# Substitutions in an antibody Fv against an Actinoplanes protein

The starting design is an antibody Fv modelled with both VH and VL against the Actinoplanes DNA polymerase ligase N-terminal domain-containing protein.

Target sequence: MEPAFVLHDHRKPRPHFDLRLEEDGVLRSWAVPRGLPTDPARNRLAVAVPDHDLDHLTYTDADKSIADIGWWQEEDRNDKRIVFTLHGRDGSHRYALIHTDGVNWLLHRTKEQPR

Starting design: VH: QVQLVQSGAEVKKPGSSVKVSCKASGYKISSYSLHWVRQAPGQGLEWIGYINLKKKKIEYNQKFKDKATITADESTNTAYMELSSLRSEDTAVYYCARLRLPRDYWGQGTLVTVSS VL: DIQMTQSPSTLSASVGDRVTITCSASSSVDLLHWYQQKPGKAPKLLIYTGTMLASGVPARFSGSGSGTEFTLTISSLQPDDFATYYCHQFTNSQNTFGQGTKVEVK

Computed backbone of the complex, before any changes:
Amino acid sequence: MEPAFVLHDHRKPRPHFDLRLEEDGVLRSWAVPRGLPTDPARNRLAVAVPDHDLDHLTYTDADKSIADIGWWQEEDRNDKRIVFTLHGRDGSHRYALIHTDGVNWLLHRTKEQPR
Amino acid sequence: QVQLVQSGAEVKKPGSSVKVSCKASGYKISSYSLHWVRQAPGQGLEWIGYINLKKKKIEYNQKFKDKATITADESTNTAYMELSSLRSEDTAVYYCARLRLPRDYWGQGTLVTVSS
Amino acid sequence: DIQMTQSPSTLSASVGDRVTITCSASSSVDLLHWYQQKPGKAPKLLIYTGTMLASGVPARFSGSGSGTEFTLTISSLQPDDFATYYCHQFTNSQNTFGQGTKVEVK
Repeated sequence: MEPAFVLHDHRKPRPHFDLRLEEDGVLRSWAVPRGLPTDPARNRLAVAVPDHDLDHLTYTDADKSIADIGWWQEEDRNDKRIVFTLHGRDGSHRYALIHTDGVNWLLHRTKEQPR
Repeated sequence: QVQLVQSGAEVKKPGSSVKVSCKASGYKISSYSLHWVRQAPGQGLEWIGYINLKKKKIEYNQKFKDKATITADESTNTAYMELSSLRSEDTAVYYCARLRLPRDYWGQGTLVTVSS
Repeated sequence: DIQMTQSPSTLSASVGDRVTITCSASSSVDLLHWYQQKPGKAPKLLIYTGTMLASGVPARFSGSGSGTEFTLTISSLQPDDFATYYCHQFTNSQNTFGQGTKVEVK
């Protein structure tokens, strides 16, 4: 199974990104104001938001565009974190979403990356 | 296994109507939008519209807004497209499709022939 | 209402050739897909969002481009690749297909 992901670039109310991962028939979603991390030493905030239906994967409008899209692969999971690889337009990159408190998560780029 | 099975071919006279069915299995039609696409003989693909049951939204290509009516029945997991006021140029194969990335699923097509 | 124009309309090629098909949009598109269709069959998704290979598609197929200009490339044409190819956009709830490019035996 190749579950889909999308990274939306959303301009309202202020510029931010939304990371959406297909799981269990919905798009599980996080607002990531600064986008995906590029530096393993600098995590980024991810705020859990309500799930979207699967058609939202390809949704666009004047204020929302697709920054990246493809499929994702779970590498590891426990009650606090999901380690996963995004297979997107410019290659594959590995991340972790780490639950901290309430709706707040950290989005971490792992030091080890797929080739 | 996701499958879309369409109703059989139809031969119709000009001015009549036809209703094509698309029964889904392996998923709930409320989970994804379902699209309708036609292809006249020897011609390219034309998008007709889609239905999204969860959002209660139906969108049409403007060309087909007064020609096609898209509906669905969740209890039978079946989508429908009705074509009205048929003309000879409506002769085509009509497909239903779940256009979901990274893999789509298409029905086998329903030939509608409009002839006097 | 975004118009999609493919070039060429018909292309004659031999097994082993590098084949290039282009698609031009009347305005910028985010979601450009490529489909393959053989006679009597439903279309098959090859490339989504410009560059991503669909599930089960051989690596000889590739997509490139962005904005208004997109290219489908078959690096070494195989007998199974003689077919008609369509570009397709899905922007703002509207869908548009290109007119198609038939790839036929030289």

Numbering is sequential along each chain, and binder positions carry the prefix VH or VL. Every structure, and every gain, loss or lack of change, is estimated by computation rather than measured.

VH S33, N52 and K55 make polar contacts with the target's acidic D53 and D55, while VH Y32 rests on target L54. VH L101, VL L31 and VL F90 gather around target T58, with VL L31 also reaching target I66. VL Y48, T49 and M52 lie along target I69, G70, G88 and R89.

## 1. VH Y32W and VL L31Y

What do larger aromatic side chains do in CDR-H1 and CDR-L1?

The pair is computed to be strongly unfavorable. Originally VH Y32 meets target L54, and VL L31 meets target T58 and I66. The variant has no reliable pose, so crowding at either site is only a possibility.

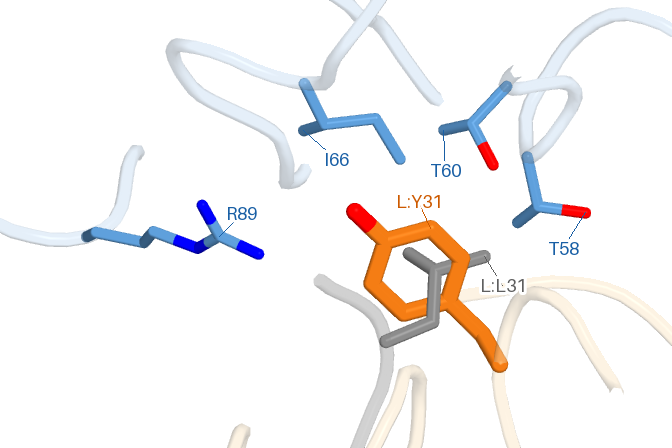
VL L31Y, with the old side chain gray, the new one orange, and target T58, T60, I66 and R89 blue. Here and below, any dashes link polar atoms that lie close in one sampled model; the discussion ignores those that don't recur across predictions.

## 2. VL S55V and VL F90S

How does the design fare with valine in CDR-L2 and serine in CDR-L3?

It is predicted to bind more weakly, and its placement becomes uncertain. Valine cannot reproduce the hydrogen bond from VL S55 to target E2, and serine lacks the ring that VL F90 lays against target T58. Either loss could matter.

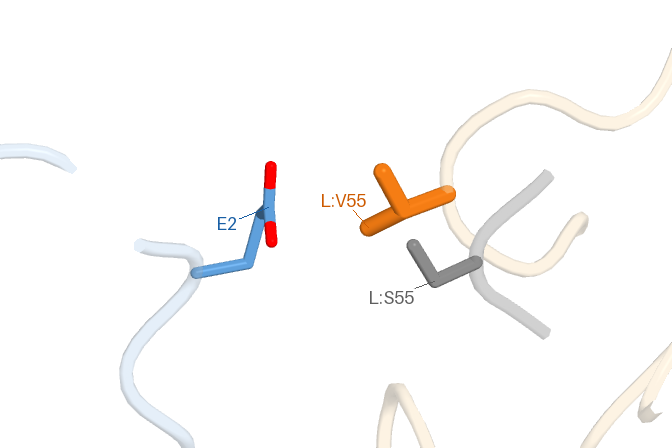
VL S55V beside target E2.

## 3. VL L31Q

What happens when glutamine replaces this CDR-L1 leucine?

The modelled interaction gets much weaker. Leucine sits against target T58 and I66, whereas the glutamine design cannot be placed reliably. Since the side chains are similar in size, a polar amide probably suits this largely nonpolar spot poorly.

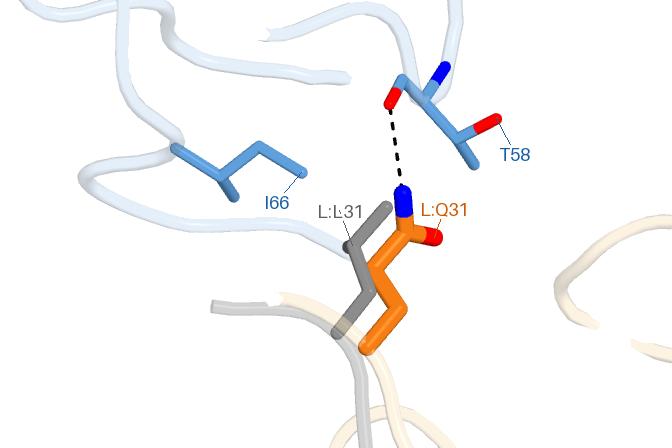
VL L31Q beside target T58 and I66.

## 4. VH S31L and VL F90L

What follows from placing leucine in both CDR-H1 and CDR-L3?

The pair is predicted to be neutral and is not kept. VH S31 grazes target L54, and leucine only brushes target G25 and L54. VL L90 loses the phenylalanine's steady contact with target T58, suggesting that this contact is dispensable.

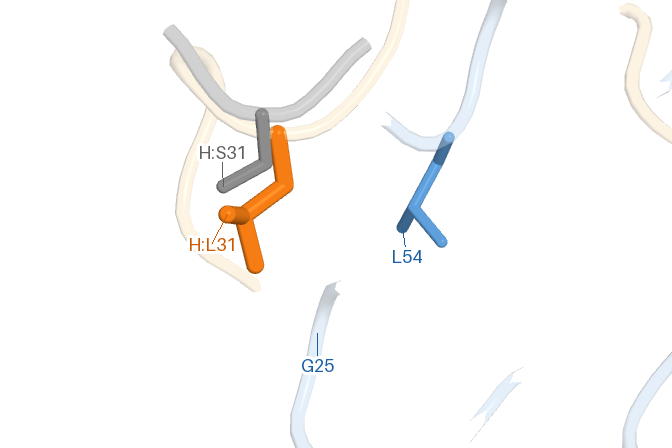
VH S31L near target G25 and L54.

## 5. VH K55F and VL L31W

How do aromatic rings at these CDR-H2 and CDR-L1 positions fare?

They are predicted to be strongly deleterious, leaving no dependable pose. Phenylalanine cannot form the salt bridge from VH K55 to target D53, and tryptophan may be too bulky for the leucine's place against target T58 and I66. This design cannot separate those effects.

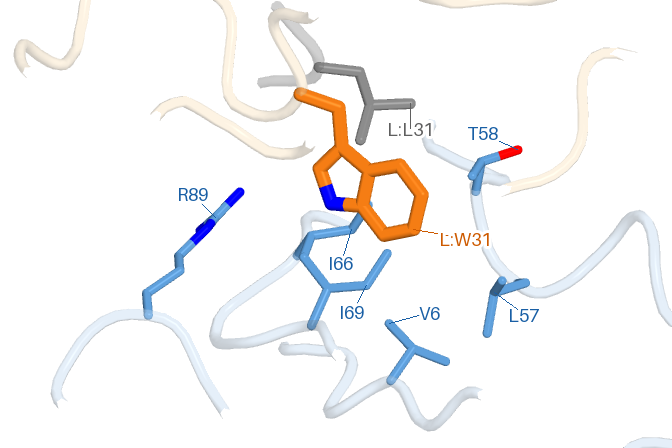
VL L31W laid onto the earlier design's pose, among target V6, L57, T58, I66, I69 and R89.

## 6. VH L101I and VL D30Q

What comes of isoleucine in CDR-H3 and glutamine in CDR-L1?

The design is predicted to bind more tightly and becomes the best design so far, carrying both substitutions forward. VH position 101 shifts from target T58 to target L57 and I69, hydrophobic partners suited to isoleucine. VL position 30 trades a backbone hydrogen bond to target R89 for packing against target S65. Either change may supply the gain.

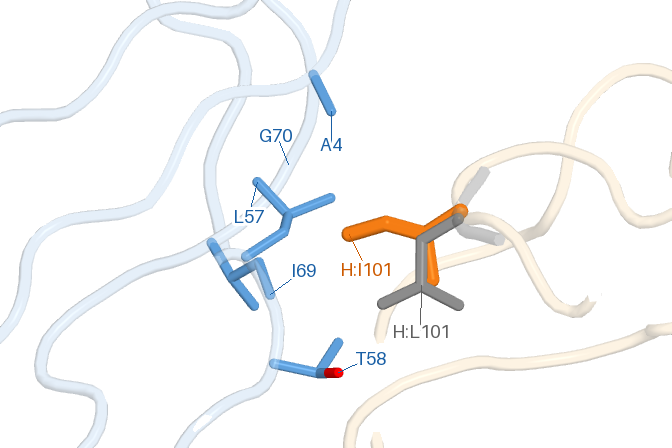
VH L101I among target A4, L57, T58, I69 and G70.

## 7. VL Q30R and VL L31H

How does CDR-L1 respond to arginine and histidine side by side?

The result is computed to be strongly unfavorable against the best design so far. VL Q30 had met target S65, and VL L31 target T58 and I66, but the new contacts cannot be trusted. A polar histidine may share the glutamine's difficulty in design 3, though arginine could contribute.

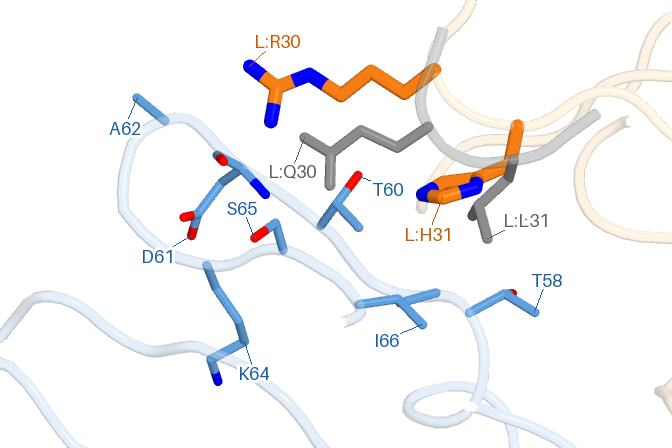
VL Q30R and L31H near target T58, T60, S65 and I66.

## 8. VL Y48G

What does replacing a framework tyrosine with glycine do?

The modelled interaction gets much weaker, and no convincing pose emerges. The tyrosine lies against target G70, where the lack of a side chain lets a ring approach the backbone. The substitution removes that ring and may also loosen support for the neighboring binder loops.

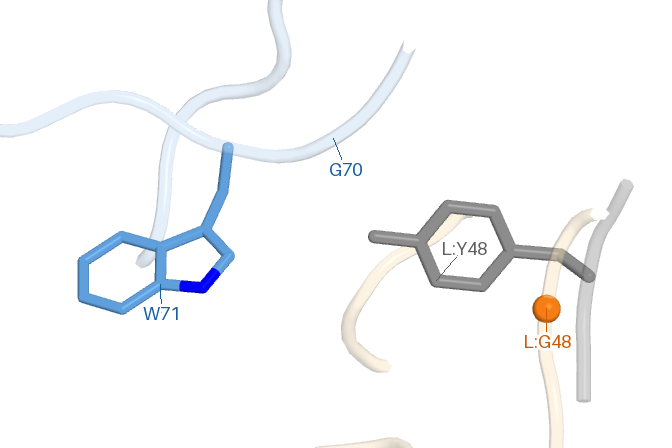
VL Y48G beside target G70 and W71.

## 9. VH K54I and VL L31M

What is the effect of isoleucine in CDR-H2 with methionine in CDR-L1?

The pair is predicted to be deleterious. VH K54 only skims target V26 and D53, while isoleucine settles against the latter. VL M31 keeps the leucine's contacts with target T58 and I66. These contacts do not explain the decline.

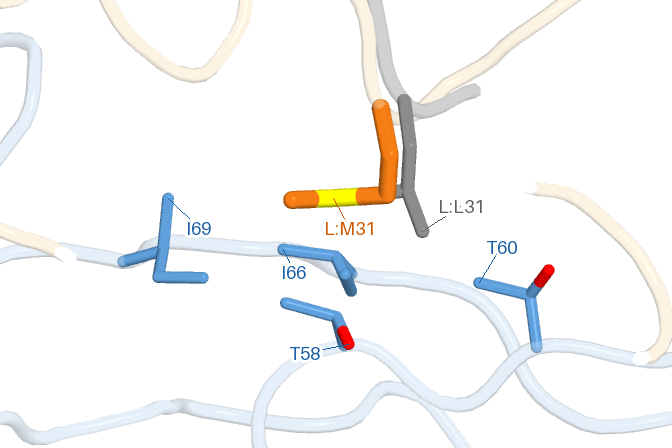
VL L31M among target T58, T60, I66 and I69.

## 10. VH Y32R and VH K55Y

What if CDR-H1 gains a positive charge while CDR-H2 gives one up?

This design is predicted to bind far more weakly, with no trustworthy placement. It removes both the ring resting on target L54 and the lysine paired with target D53. Arginine may be a poor partner for that leucine, but neither substitution is tested alone.

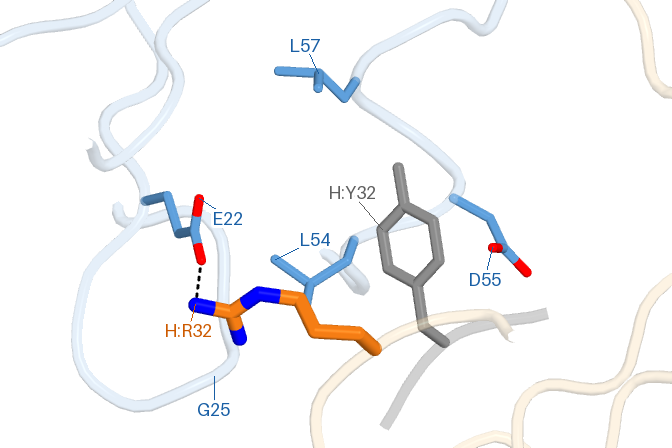
VH Y32R near target E22, G25, L54, D55 and L57.

## 11. VH S31G and VL L31I

How do glycine in CDR-H1 and isoleucine in CDR-L1 compare with the current residues?

The modelled interaction is essentially unchanged, and neither is kept. VH G31 grazes target L54 as serine does. VL I31 preserves the packing against target T58 and I66, consistent with a site that prefers a branched, leucine-sized hydrocarbon.

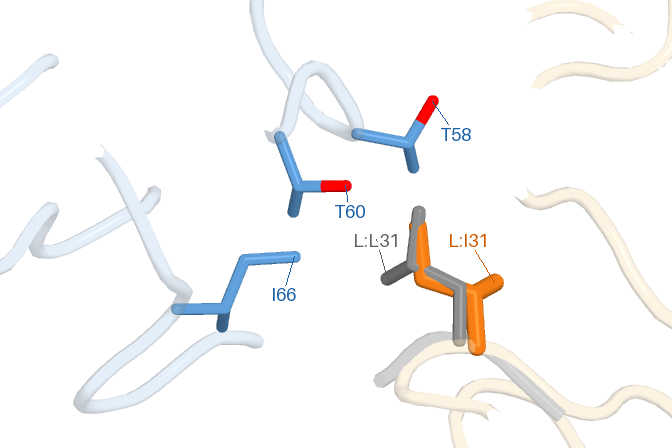
VL L31I beside target T58, T60 and I66.

## 12. VH I101S

What does serine do at this CDR-H3 position?

It is computed to be strongly unfavorable. Isoleucine nestles against target L57 and I69, while the serine design has no well-defined pose. A short, polar side chain probably leaves that hydrophobic patch poorly covered.

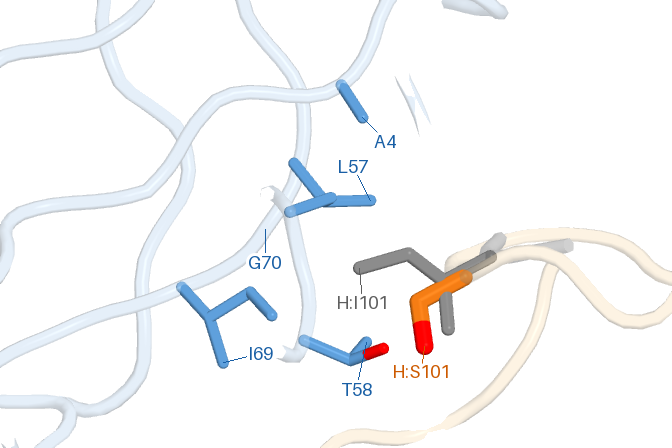
VH I101S among target A4, L57, T58, I69 and G70.

## 13. VH N52L and VH I101V

What results from leucine in CDR-H2 and valine in CDR-H3?

The modelled interaction gets weaker. VH N52 hydrogen-bonds to target D53 and D55, whereas leucine merely leans on the latter. VH V101, shorter than isoleucine, only brushes target A4, L57 and I69. Lost hydrogen bonds and looser packing are both plausible causes.

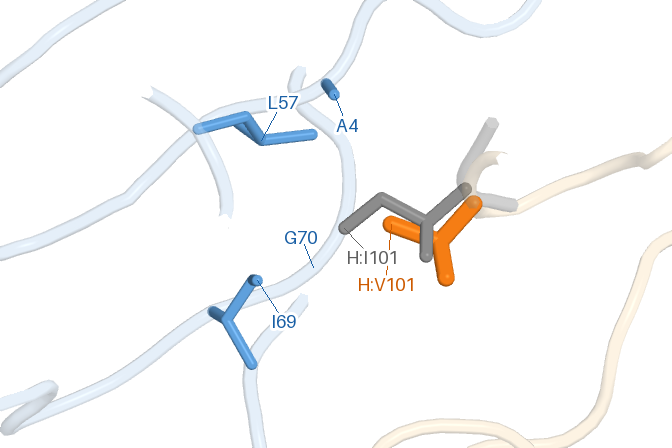
VH I101V among target A4, L57, I69 and G70.

## 14. VH K55T

How does threonine compare with lysine here in CDR-H2?

The substitution is predicted to be neutral and is not carried forward. Threonine still touches target D53 but loses the salt bridge, which therefore seems to add little. This points toward the accompanying substitutions in designs 5 and 10, although aromatic rings here could carry their own cost.

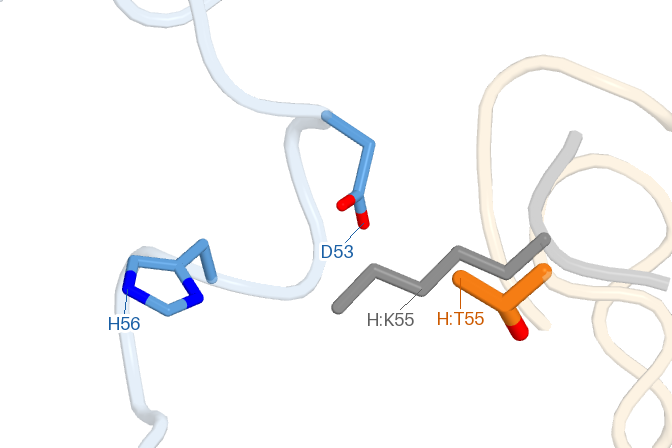
VH K55T beside target D53 and H56.

## 15. VH R100H and VL T51N

What happens with histidine in CDR-H3 and asparagine in CDR-L2?

The pair is computed to be strongly favorable, and both enter the best design so far. The salt bridge from VH R100 to target E22 gives way to a histidine that hydrogen-bonds to and packs against the same glutamate. VL position 51 only skims target R89 before and after, while VH P102 gains contact with target W71. A compact histidine may let CDR-H3 seat better, but its share is not isolated.

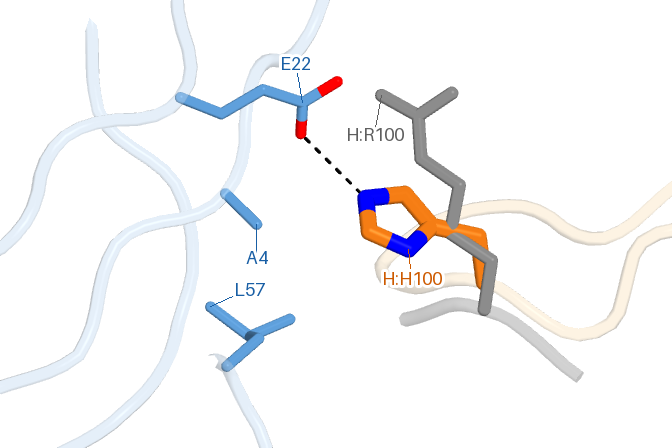
VH R100H near target A4, E22 and L57.

## 16. VH S31T

What does adding a methyl group to this CDR-H1 serine do?

It is predicted to be beneficial and is kept. Serine grazes target G25 and L54, whereas threonine rests against that glycine. Elsewhere, VL L31 gains target I69, and VL N92 gains a backbone-to-backbone hydrogen bond with target T58 and packing against target Y59. These distant changes suggest a small resettling of the Fv, a benefit unseen in the designs with leucine or glycine here.

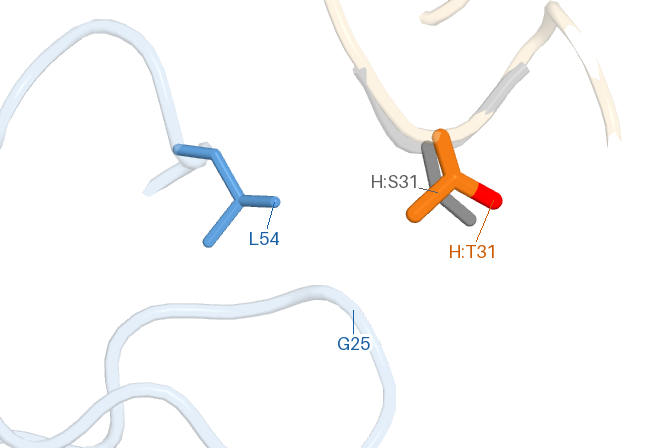
VH S31T beside target G25 and L54.

## What the target wants

Design 16 is the best overall and is predicted to bind far more tightly than the start. It carries VH S31T, R100H and L101I with VL D30Q and T51N.

Final design: VH: QVQLVQSGAEVKKPGSSVKVSCKASGYKISTYSLHWVRQAPGQGLEWIGYINLKKKKIEYNQKFKDKATITADESTNTAYMELSSLRSEDTAVYYCARLHIPRDYWGQGTLVTVSS VL: DIQMTQSPSTLSASVGDRVTITCSASSSVQLLHWYQQKPGKAPKLLIYTGNMLASGVPARFSGSGSGTEFTLTISSLQPDDFATYYCHQFTNSQNTFGQGTKVEVK

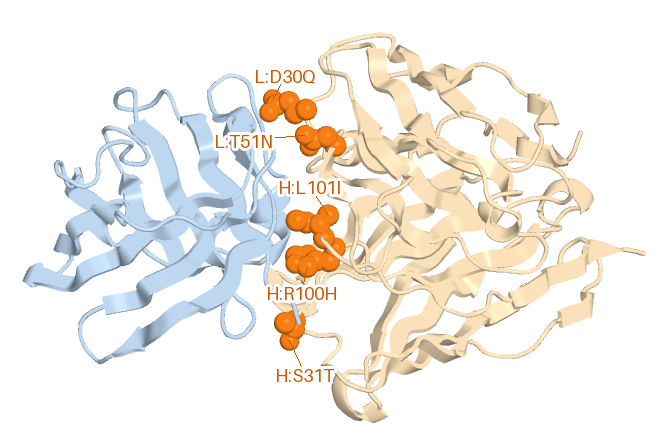
The final complex, with the target pale blue, the binder pale orange and side chains that differ from the start as orange spheres.

The predictions favor branched, medium-sized hydrophobic side chains at the center: isoleucine at VH 101 against target L57 and I69, and leucine or isoleucine at VL 31 against target T58 and I66. They also favor keeping VL Y48, although it makes no clear target contact in the final model.

Around the target's acidic residues, they favor hydrogen-bond donors: VH H100 and Y32 for target E22, and VH S33 and N52 for the target D53 and D55 patch. Threonine suits VH 31 beside target G25. Support for VH H100, Y32 and N52, and for VL Q30 and N51, comes from paired substitutions, and VH S33 is untested. The VH K55 salt bridge and the VL F90 ring appear replaceable.

The predictions disfavor glutamine at VL 31, serine at VH 101 and glycine at VL 48. With less certainty, they also argue against aromatic rings at VL 31 and against exchanging interface hydrogen-bond donors for hydrocarbon side chains.